The target was very short patch repair endonuclease, an enzyme that nicks DNA at T:G mismatches. The binding site ran along a helix spanning L83 to Q99 and across a strand from V104 to W108, bordered by helical residues such as K122 and by the loop around S64.

Target sequence: MKDGKRSMIMSKIRSSNTSPEIRMRRALWAIGLRYRLQYGREKIDIAFPGKKLAVFIDGCFWHSCPIHGHVPRSNIGYWKPKLEKNAERAAAKDARLRQEGWDVLHFWEHEVNSDAAGCALKVQAILSNPKKAGRS

The binder was a nanobody (VHH) with this starting sequence: EVQLVESGGGVVQPGGSLRLSCAASGFTSSDSYMYWYRQAAGIERELIATIAPGDVKYYVDSVKGRFTISRDNSENTMYLQMNSLRAEDTGLYYCARYTFGTYSEEYWGQGTLVTVSS

Here is the predicted structure of the unmutated complex.
């Protein structure tokens, strides 16, 4: 049972989370990060306003993930326009935030579902080593 | 390891066209957000166009309808087709890249100069 406690904690996080957003929030909280949710005009999924970092969790279905983003053949006419509109809104949001000096970080749902703790550690690393603080 | 090289800039008259290229190495462009920025003298760099995964495109109002972003995944190259150029489009044009899962991995080229001479 050496690393069993850590494995058990990760197992509880995975088994108790119903969505990747919840998994990510819990992983961030567990490592001491404190955030705002659905923040500001852009409704940033997970925001760190003091560092101007915006974190989005992009649905593999909704955002054309290279691995999982294929539209079901039986309903392609219904889903394709909705997927395109959703992706356009997301790209516009990303652009507006960057123009306002935010750094924007995207995770695929499958990345969070596979390793929420690893995703949270990436966020922590970025917050600890901020890039050029929004200067051009 | 990631490198971006812009080309295609030059001098053109108002109303003219240019096509900029951004050759990428060290990553697969189709899985990335990629961007065109421009910088006029004495002004901060401004985002002008985005291409997102699934080839979803976004343009700022000042270039919408005149500029087209695209990419050719077989060539690992992004393009900016610039039509109906105006004097205010003059500036240094950069391509930039962002990958999923990383915040600080903005990669920039050296820029290519576009001059729209009146």
């Amino acid at each position: 049972m050496k690393d069993g406690k850590r494995s058990m904690i990760m197992s509880k996080i995975r088994s108790s989370n119903t969505s990747p957003e919840i998994r990510m929030r819990r992983a961030l909280w567990a490592i001491g990060l404190r955030y705002r949710l659905q923040y500001g005009r852009e409704k940033i999924d997970i925001a760190f306003p003091g560092k101007k970092l915006a974190v989005f969790i992009d649905g593999c279905f909704w955002h054309s993930c290279p691995i999982h983003g294929h539209v079901p053949r039986s309903n392609i006419g219904y889903w394709k326009p909705k997927l395109e509109k959703n992706a356009e809104r997301a790209a516009a949001k990303d652009a507006r935030l960057r123009q306002e000096g935010w750094d924007v970080l995207h995770f695929w749902e499958h990345e969070v579902n596979s390793d929420a703790a690893g995703c949270a550690l990436k966020v922590q690393a970025i917050l600890s080593n901020p890039k050029k603080a929004g200067r051009s | 390891e990631v490198q971006l090289v812009e080309s295609g800039g030059g001098v053109v008259q108002p109303g003219g066209s240019l096509r900029l290229s951004c050759a990428a190495s060290g990553f697969t462009s189709s899985d990335s957000y990629m961007y065109w920025y421009r910088q006029a003298a004495g002004i901060e760099r401004e985002l002008i166009a985005t291409i997102a995964p699934g080839d979803v495109k976004y343009y700022v109002d000042s270039v919408k309808g005149r500029f087209t972003i695209s990419r050719d995944n077989s060539e690992n190259t992004m393009y900016l087709q610039m039509n109906s150029l105006r004097a205010e489009d003059t500036g240094l044009y950069y391509c930039a890249r962002y990958t999923f899962g990383t915040y600080s991995e903005e990669y920039w080229g050296q820029g290519t100069l576009v001059t729209v001479s009146s």

Residues are numbered sequentially along each chain, not by an antibody scheme. All structures and outcomes described here were computed, and none was measured in the laboratory. Each design was made from, and compared with, the best design up to that point, called the parent.

The first design carried Y58P in CDR2, where the tyrosine had rested against A92 and A95 of the target helix. The mutation was predicted to impair binding and was not kept. The variant could not be placed reliably on the target. Proline probably removed a broad packing surface and may also have distorted the binder's backbone.

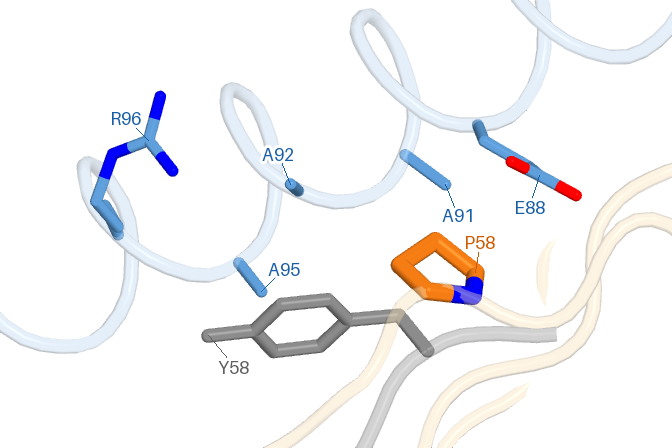
Y58P overlaid on the parent's pose, with the old side chain in gray, the new one in orange and target residues, including A92 and A95, in blue. Here and below, any dashes link polar atoms that lie close in one sampled model; some don't hold up in repeat predictions, and the text doesn't count them.

In CDR1, Y33L replaced a tyrosine that lay against target D94 and H106. Computed binding went down, and the tyrosine stayed. Again no dependable pose emerged, so the explanation is tentative: leucine may have lacked the reach and flat face of the aromatic ring.

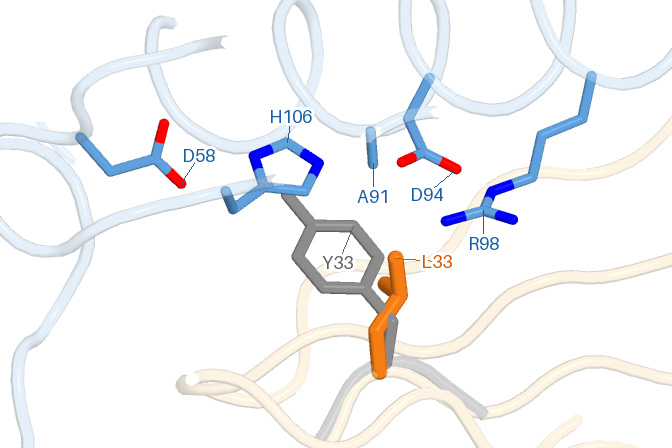
Y33L overlaid on the parent's pose, near target A91, D94, R98 and H106.

T102I changed a CDR3 threonine that had no consistent contact with the target. It was predicted to improve binding and was carried forward. The isoleucine packed against target D115, G118 and C119, suggesting that a larger, nonpolar side chain could cover surface that threonine had left unused.

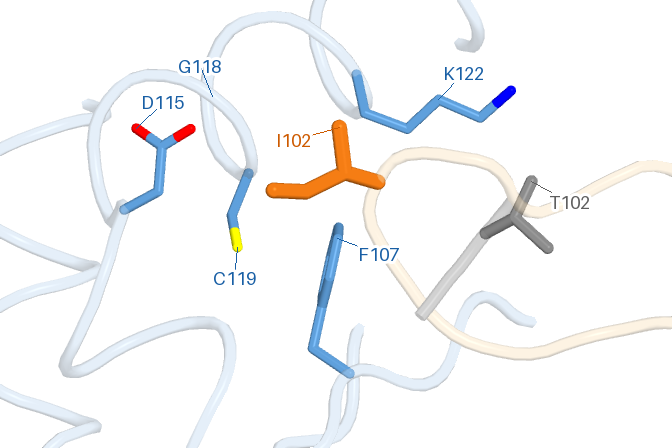
T102I near target F107, D115, G118 and C119, with the parent overlaid on the new pose.

Also in CDR3, S104G removed the side chain of a serine whose backbone hydrogen-bonded to target K122. The mutation was expected to enhance affinity, and this design became the parent. Glycine kept that bond. Elsewhere, binder Y98 gained a hydrogen bond to the backbone of target H106, binder E106 formed a salt bridge with target R98, and the backbone of binder L47 bonded to target Q99. Glycine's conformational freedom may have let the loop settle more favorably.

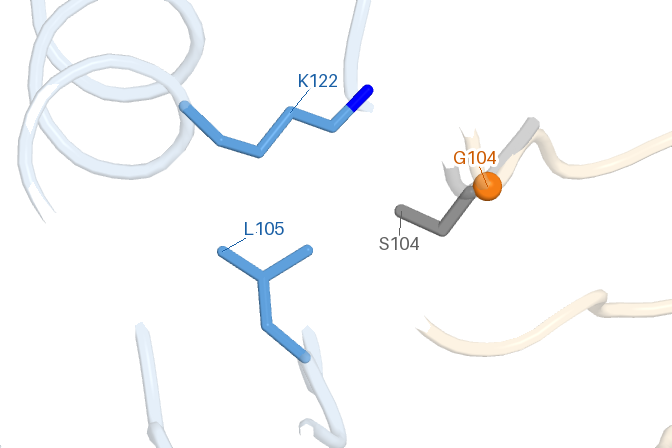
S104G beside target L105 and K122.

G54F added an aromatic ring in CDR2, where the glycine had only grazed target S64. Predicted binding was improved, and the mutation was retained. The phenylalanine lay on target L83 and E84, probably burying nonpolar surface at that end of the helix. Other contacts shifted: binder V60 reached target Q99, binder I102 exchanged target D115 for F107, and the backbone of binder G101 bonded to target K122. Binder P53 lost contact with target W108, and the hydrogen bond from binder L47 disappeared.

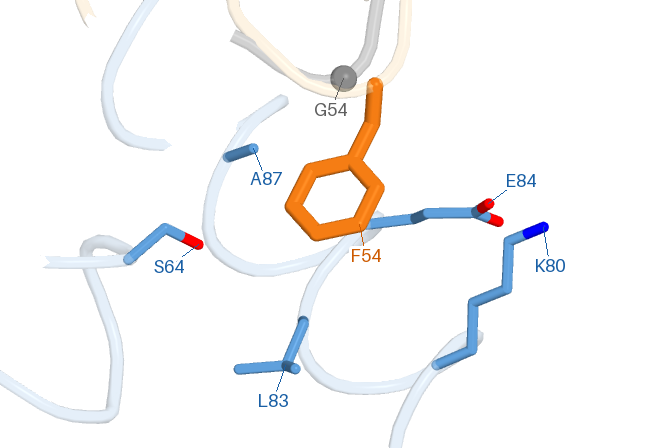
G54F near target S64, L83, E84 and A87, with the parent overlaid on the new pose.

A52T enlarged a CDR2 alanine in marginal contact with target A91. Computed binding went down sharply, so the alanine was kept. Threonine made the same marginal contact, and binder F54 additionally reached target S64. These contacts did not explain the loss, although a branched, polar side chain may have fitted poorly here.

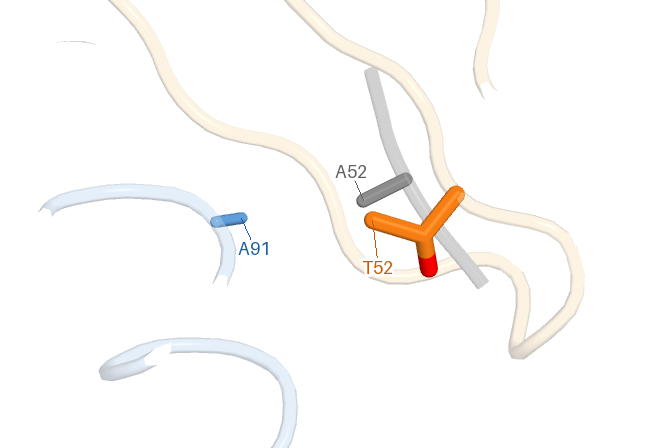
A52T opposite target A91.

Y33N+T50V altered both the CDR1 tyrosine, now packed against target A91 and D94, and a CDR2 threonine that skimmed target A95. The pair was predicted to diminish binding greatly and was dropped. Asparagine only brushed target D94, and valine engaged A95 no more than threonine had. Despite some new packing elsewhere, binder Y98 lost its contacts with target H106 and binder E106 lost its salt bridge. Removing the ring plausibly contributed, but the two effects could not be separated.

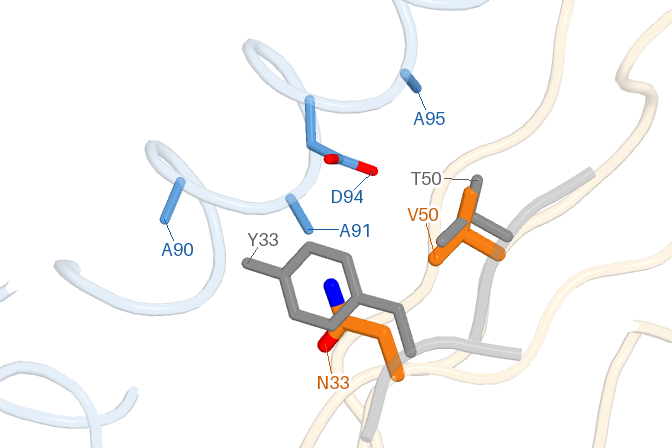
Y33N+T50V with target A90, A91, D94 and A95.

V56A shortened a CDR2 valine that sat against target A87 and E88. Predicted binding was essentially unchanged, and the parent was retained. Alanine touched the same residues, which suggested that valine's extra bulk added little.

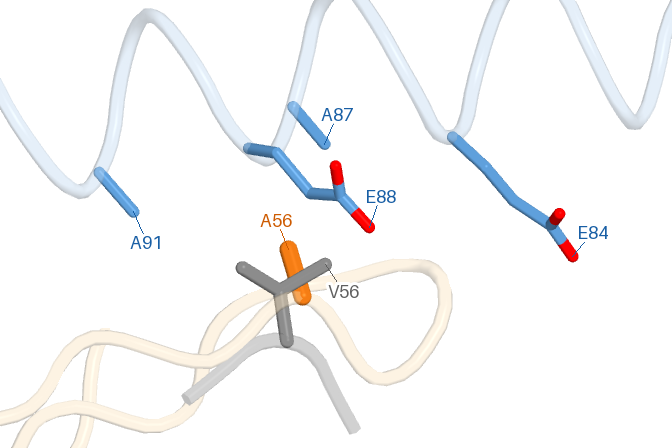
V56A with target E84, A87, E88 and A91.

P53F+Y58F combined two CDR2 mutations. The proline had scarcely reached target A87, whereas the tyrosine packed against target A92 and A95 and hydrogen-bonded to Q99. The pair was predicted to boost binding, and both were carried forward. Binder F53 contacted target H63, S64 and W108, while binder F58 preserved the helix packing without the hydrogen bond. The added surface at position 53 was a plausible source of the gain, but neither mutation was examined alone.

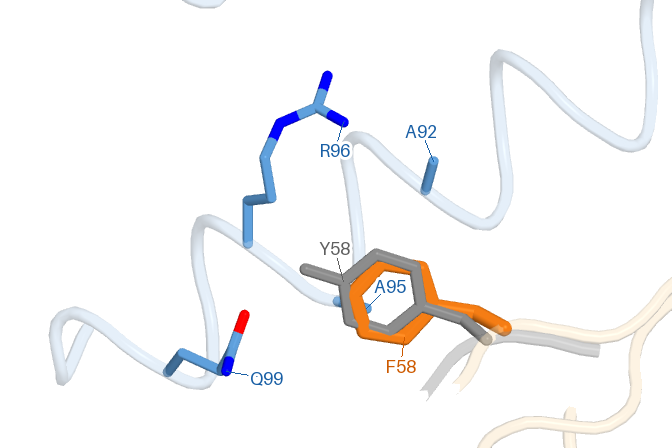
The Y58F mutation of the pair, with target A92, A95, R96 and Q99.

F54L replaced the CDR2 ring that covered target L83, E84 and A87. Computed binding stayed about level, and phenylalanine remained. Leucine kept the contacts with target L83 and E84, so a sizeable hydrophobic group seemed sufficient, whether aromatic or not.

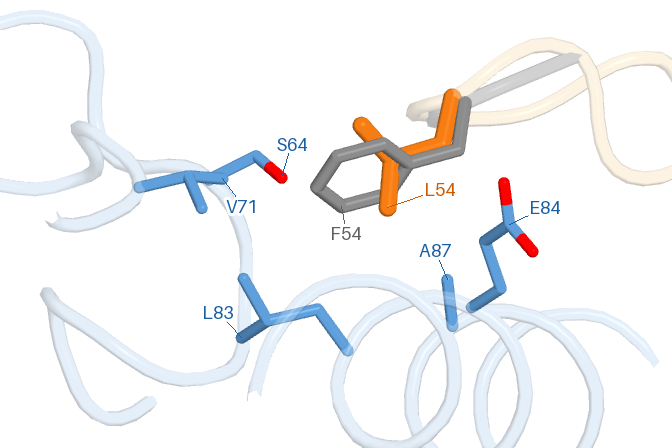
F54L among target S64, V71, L83, E84 and A87.

G104K put a long, positive side chain on the CDR3 glycine whose backbone bonded to target K122. It was expected to reduce affinity and was set aside. Lysine kept that bond, formed a salt bridge with target D103 and packed against target L105 and K122. However, the backbones of binder G101 and I102 lost their hydrogen bonds to target K122. Disturbing the loop apparently cost more than the new contacts returned.

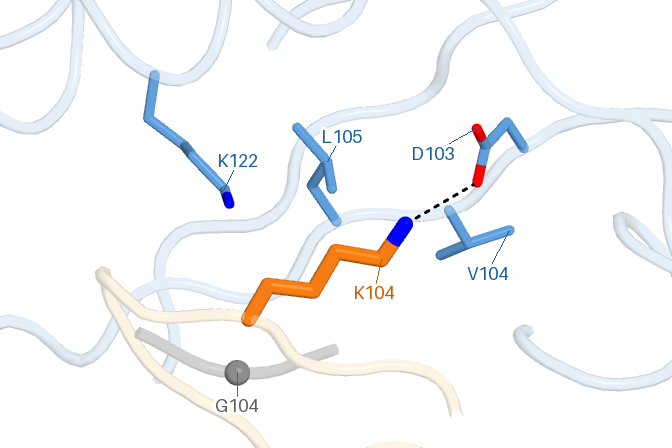
G104K with target D103, V104, L105 and K122.

Y33I+I102H changed the CDR1 tyrosine on target A91 and D94 together with the CDR3 isoleucine, which contacted target F107, E111, G118 and C119 and bonded through its backbone to E111 and K122. Predicted binding was reduced, and neither mutation was kept. Binder I33 made no lasting contact, and binder H102 retained only the backbone bond to target E111. Binder G101 lost its bonds to target H106 and K122, although binder Y103 gained bonds to target E111 and D115. Lost packing at either mutated position could have been responsible.

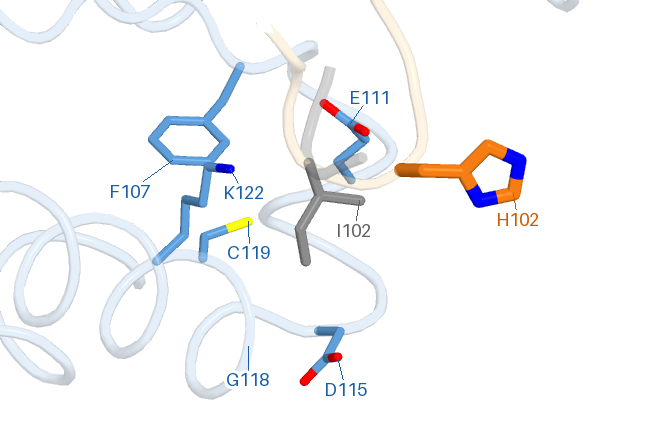
The I102H mutation of the pair, with target F107, E111, G118, C119 and K122.

Y33V substituted a small, branched residue for the same tyrosine on target A91 and D94. It was predicted to impair binding, and the parent stood. Valine had no stable contact with the target, and new hydrogen bonds from binder Y37 and R45 evidently did not compensate. As with leucine, hydrophobic character alone seemed unable to replace the tyrosine.

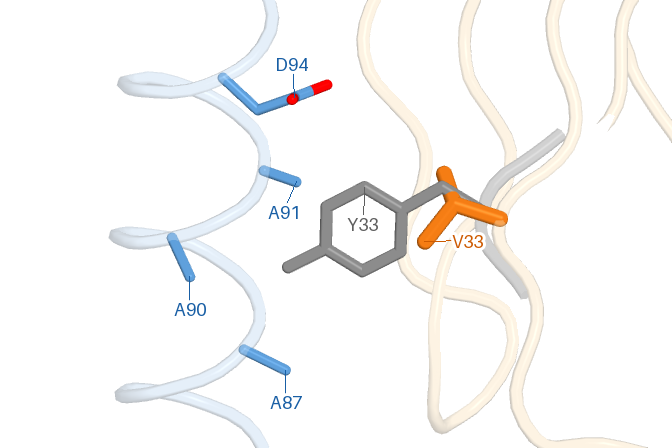
Y33V with target A87, A90, A91 and D94.

Y103H exchanged a CDR3 tyrosine that lightly touched target K122. Expected affinity was about the same, and the mutation was not adopted. Histidine was equally peripheral, consistent with a side chain that contributed little to the interface.

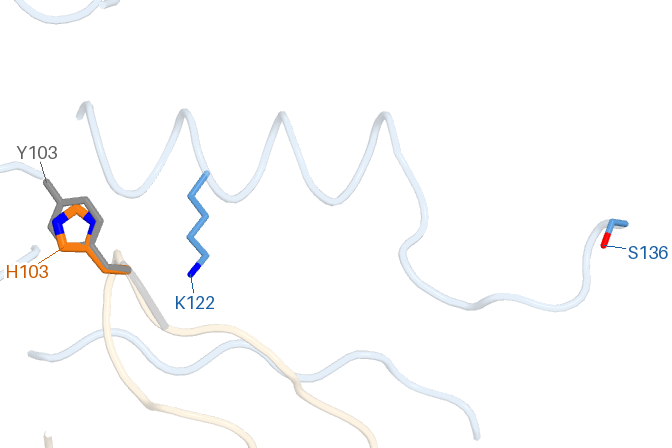
Y103H near target K122 and S136.

Y35D introduced an acid in CDR1, where the tyrosine hydrogen-bonded to target D94 and R98 and also packed against R98. Computed binding went down, and the tyrosine was kept. Aspartate formed a salt bridge with target R98, but binder E106 lost its own bridge to that arginine, and binder Y98 lost its packing on target L105 and its bond to H106. The new charge pair probably could not replace this wider network.

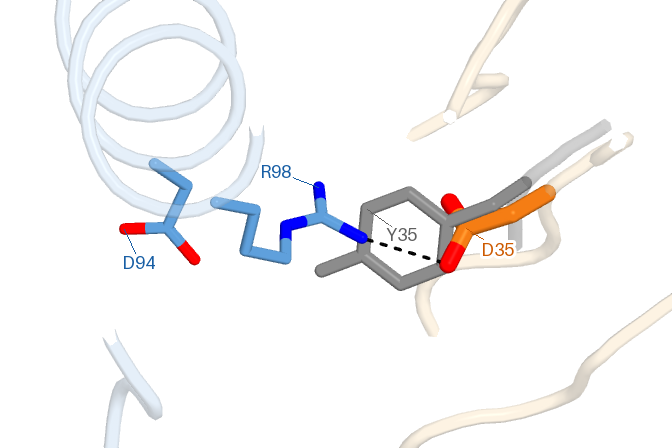
Y35D facing target D94 and R98.

G104D placed a negative charge at the CDR3 glycine that was backbone-bonded to target K122. The mutation was predicted to diminish binding and was discarded. Aspartate kept the bond and added a salt bridge to that lysine, yet binder G101 and I102 again lost their backbone bonds to it. Since serine, lysine and aspartate all ranked below glycine, loop geometry likely mattered more here than charge.

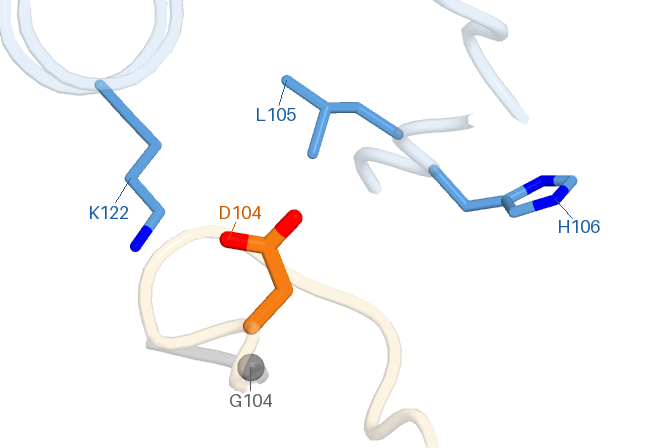
G104D with target L105, H106 and K122.

T50H brought a ring to the CDR2 threonine that just reached target A95. It was expected to reduce affinity substantially and was not kept. Histidine packed against target A91, while binder Y33 lost its contact with that residue and binder G101 lost its bond to target K122. The larger side chain may have crowded the tyrosine out of position.

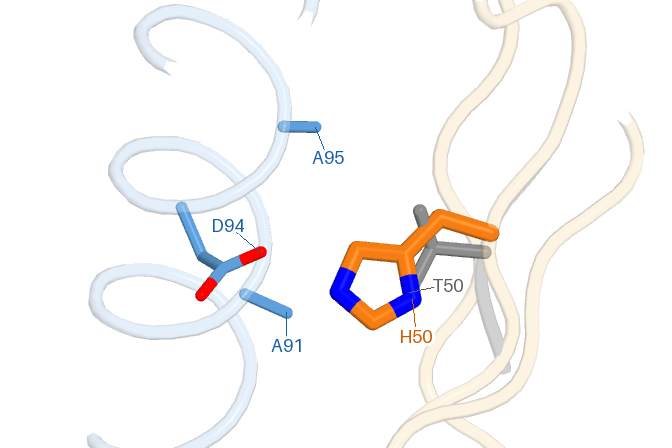
T50H with target A91, D94 and A95.

The best design overall was P53F+G54F+Y58F+T102I+S104G. Its predicted binding was far better than that of the starting design, and its interface was modelled with confidence.

Final sequence: EVQLVESGGGVVQPGGSLRLSCAASGFTSSDSYMYWYRQAAGIERELIATIAFFDVKFYVDSVKGRFTISRDNSENTMYLQMNSLRAEDTGLYYCARYTFGIYGEEYWGQGTLVTVSS

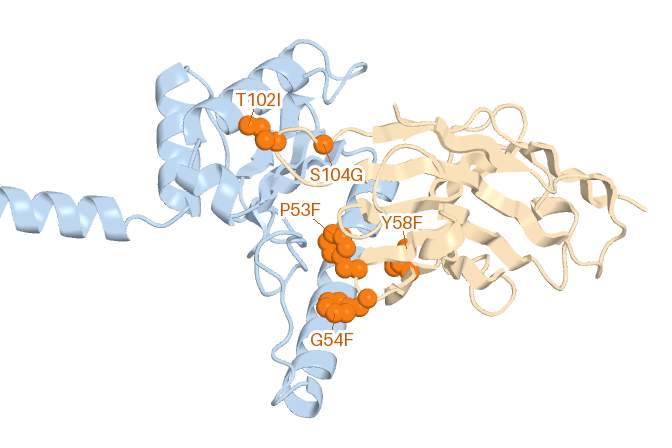
The final complex, with the target in pale blue, the binder in pale orange and the side chains that differ from the start as orange spheres.

Taken together, the predictions favored broad nonpolar coverage around a set of precise polar contacts. On the target helix, they favored a large hydrophobic residue at binder position 54, an aromatic ring at 58, and tyrosines at 33 and 35, the latter bonding to target D94 and R98. Binder F53, introduced together with F58, extended the coverage to target H63, S64 and W108. In CDR3, binder Y98, F100 and G101 engaged the target strand around H106, and binder E106 paired with target R98. Isoleucine was preferred at binder position 102 and glycine at 104, with the loop backbone bonding to target K122. Binder positions 56 and 103 tolerated alanine and histidine, respectively. The predictions disfavored proline at binder position 58, smaller replacements for the tyrosines at 33 and 35, added bulk at 50 or 52, and charged residues at 104 that gained a salt bridge at the expense of backbone hydrogen bonds.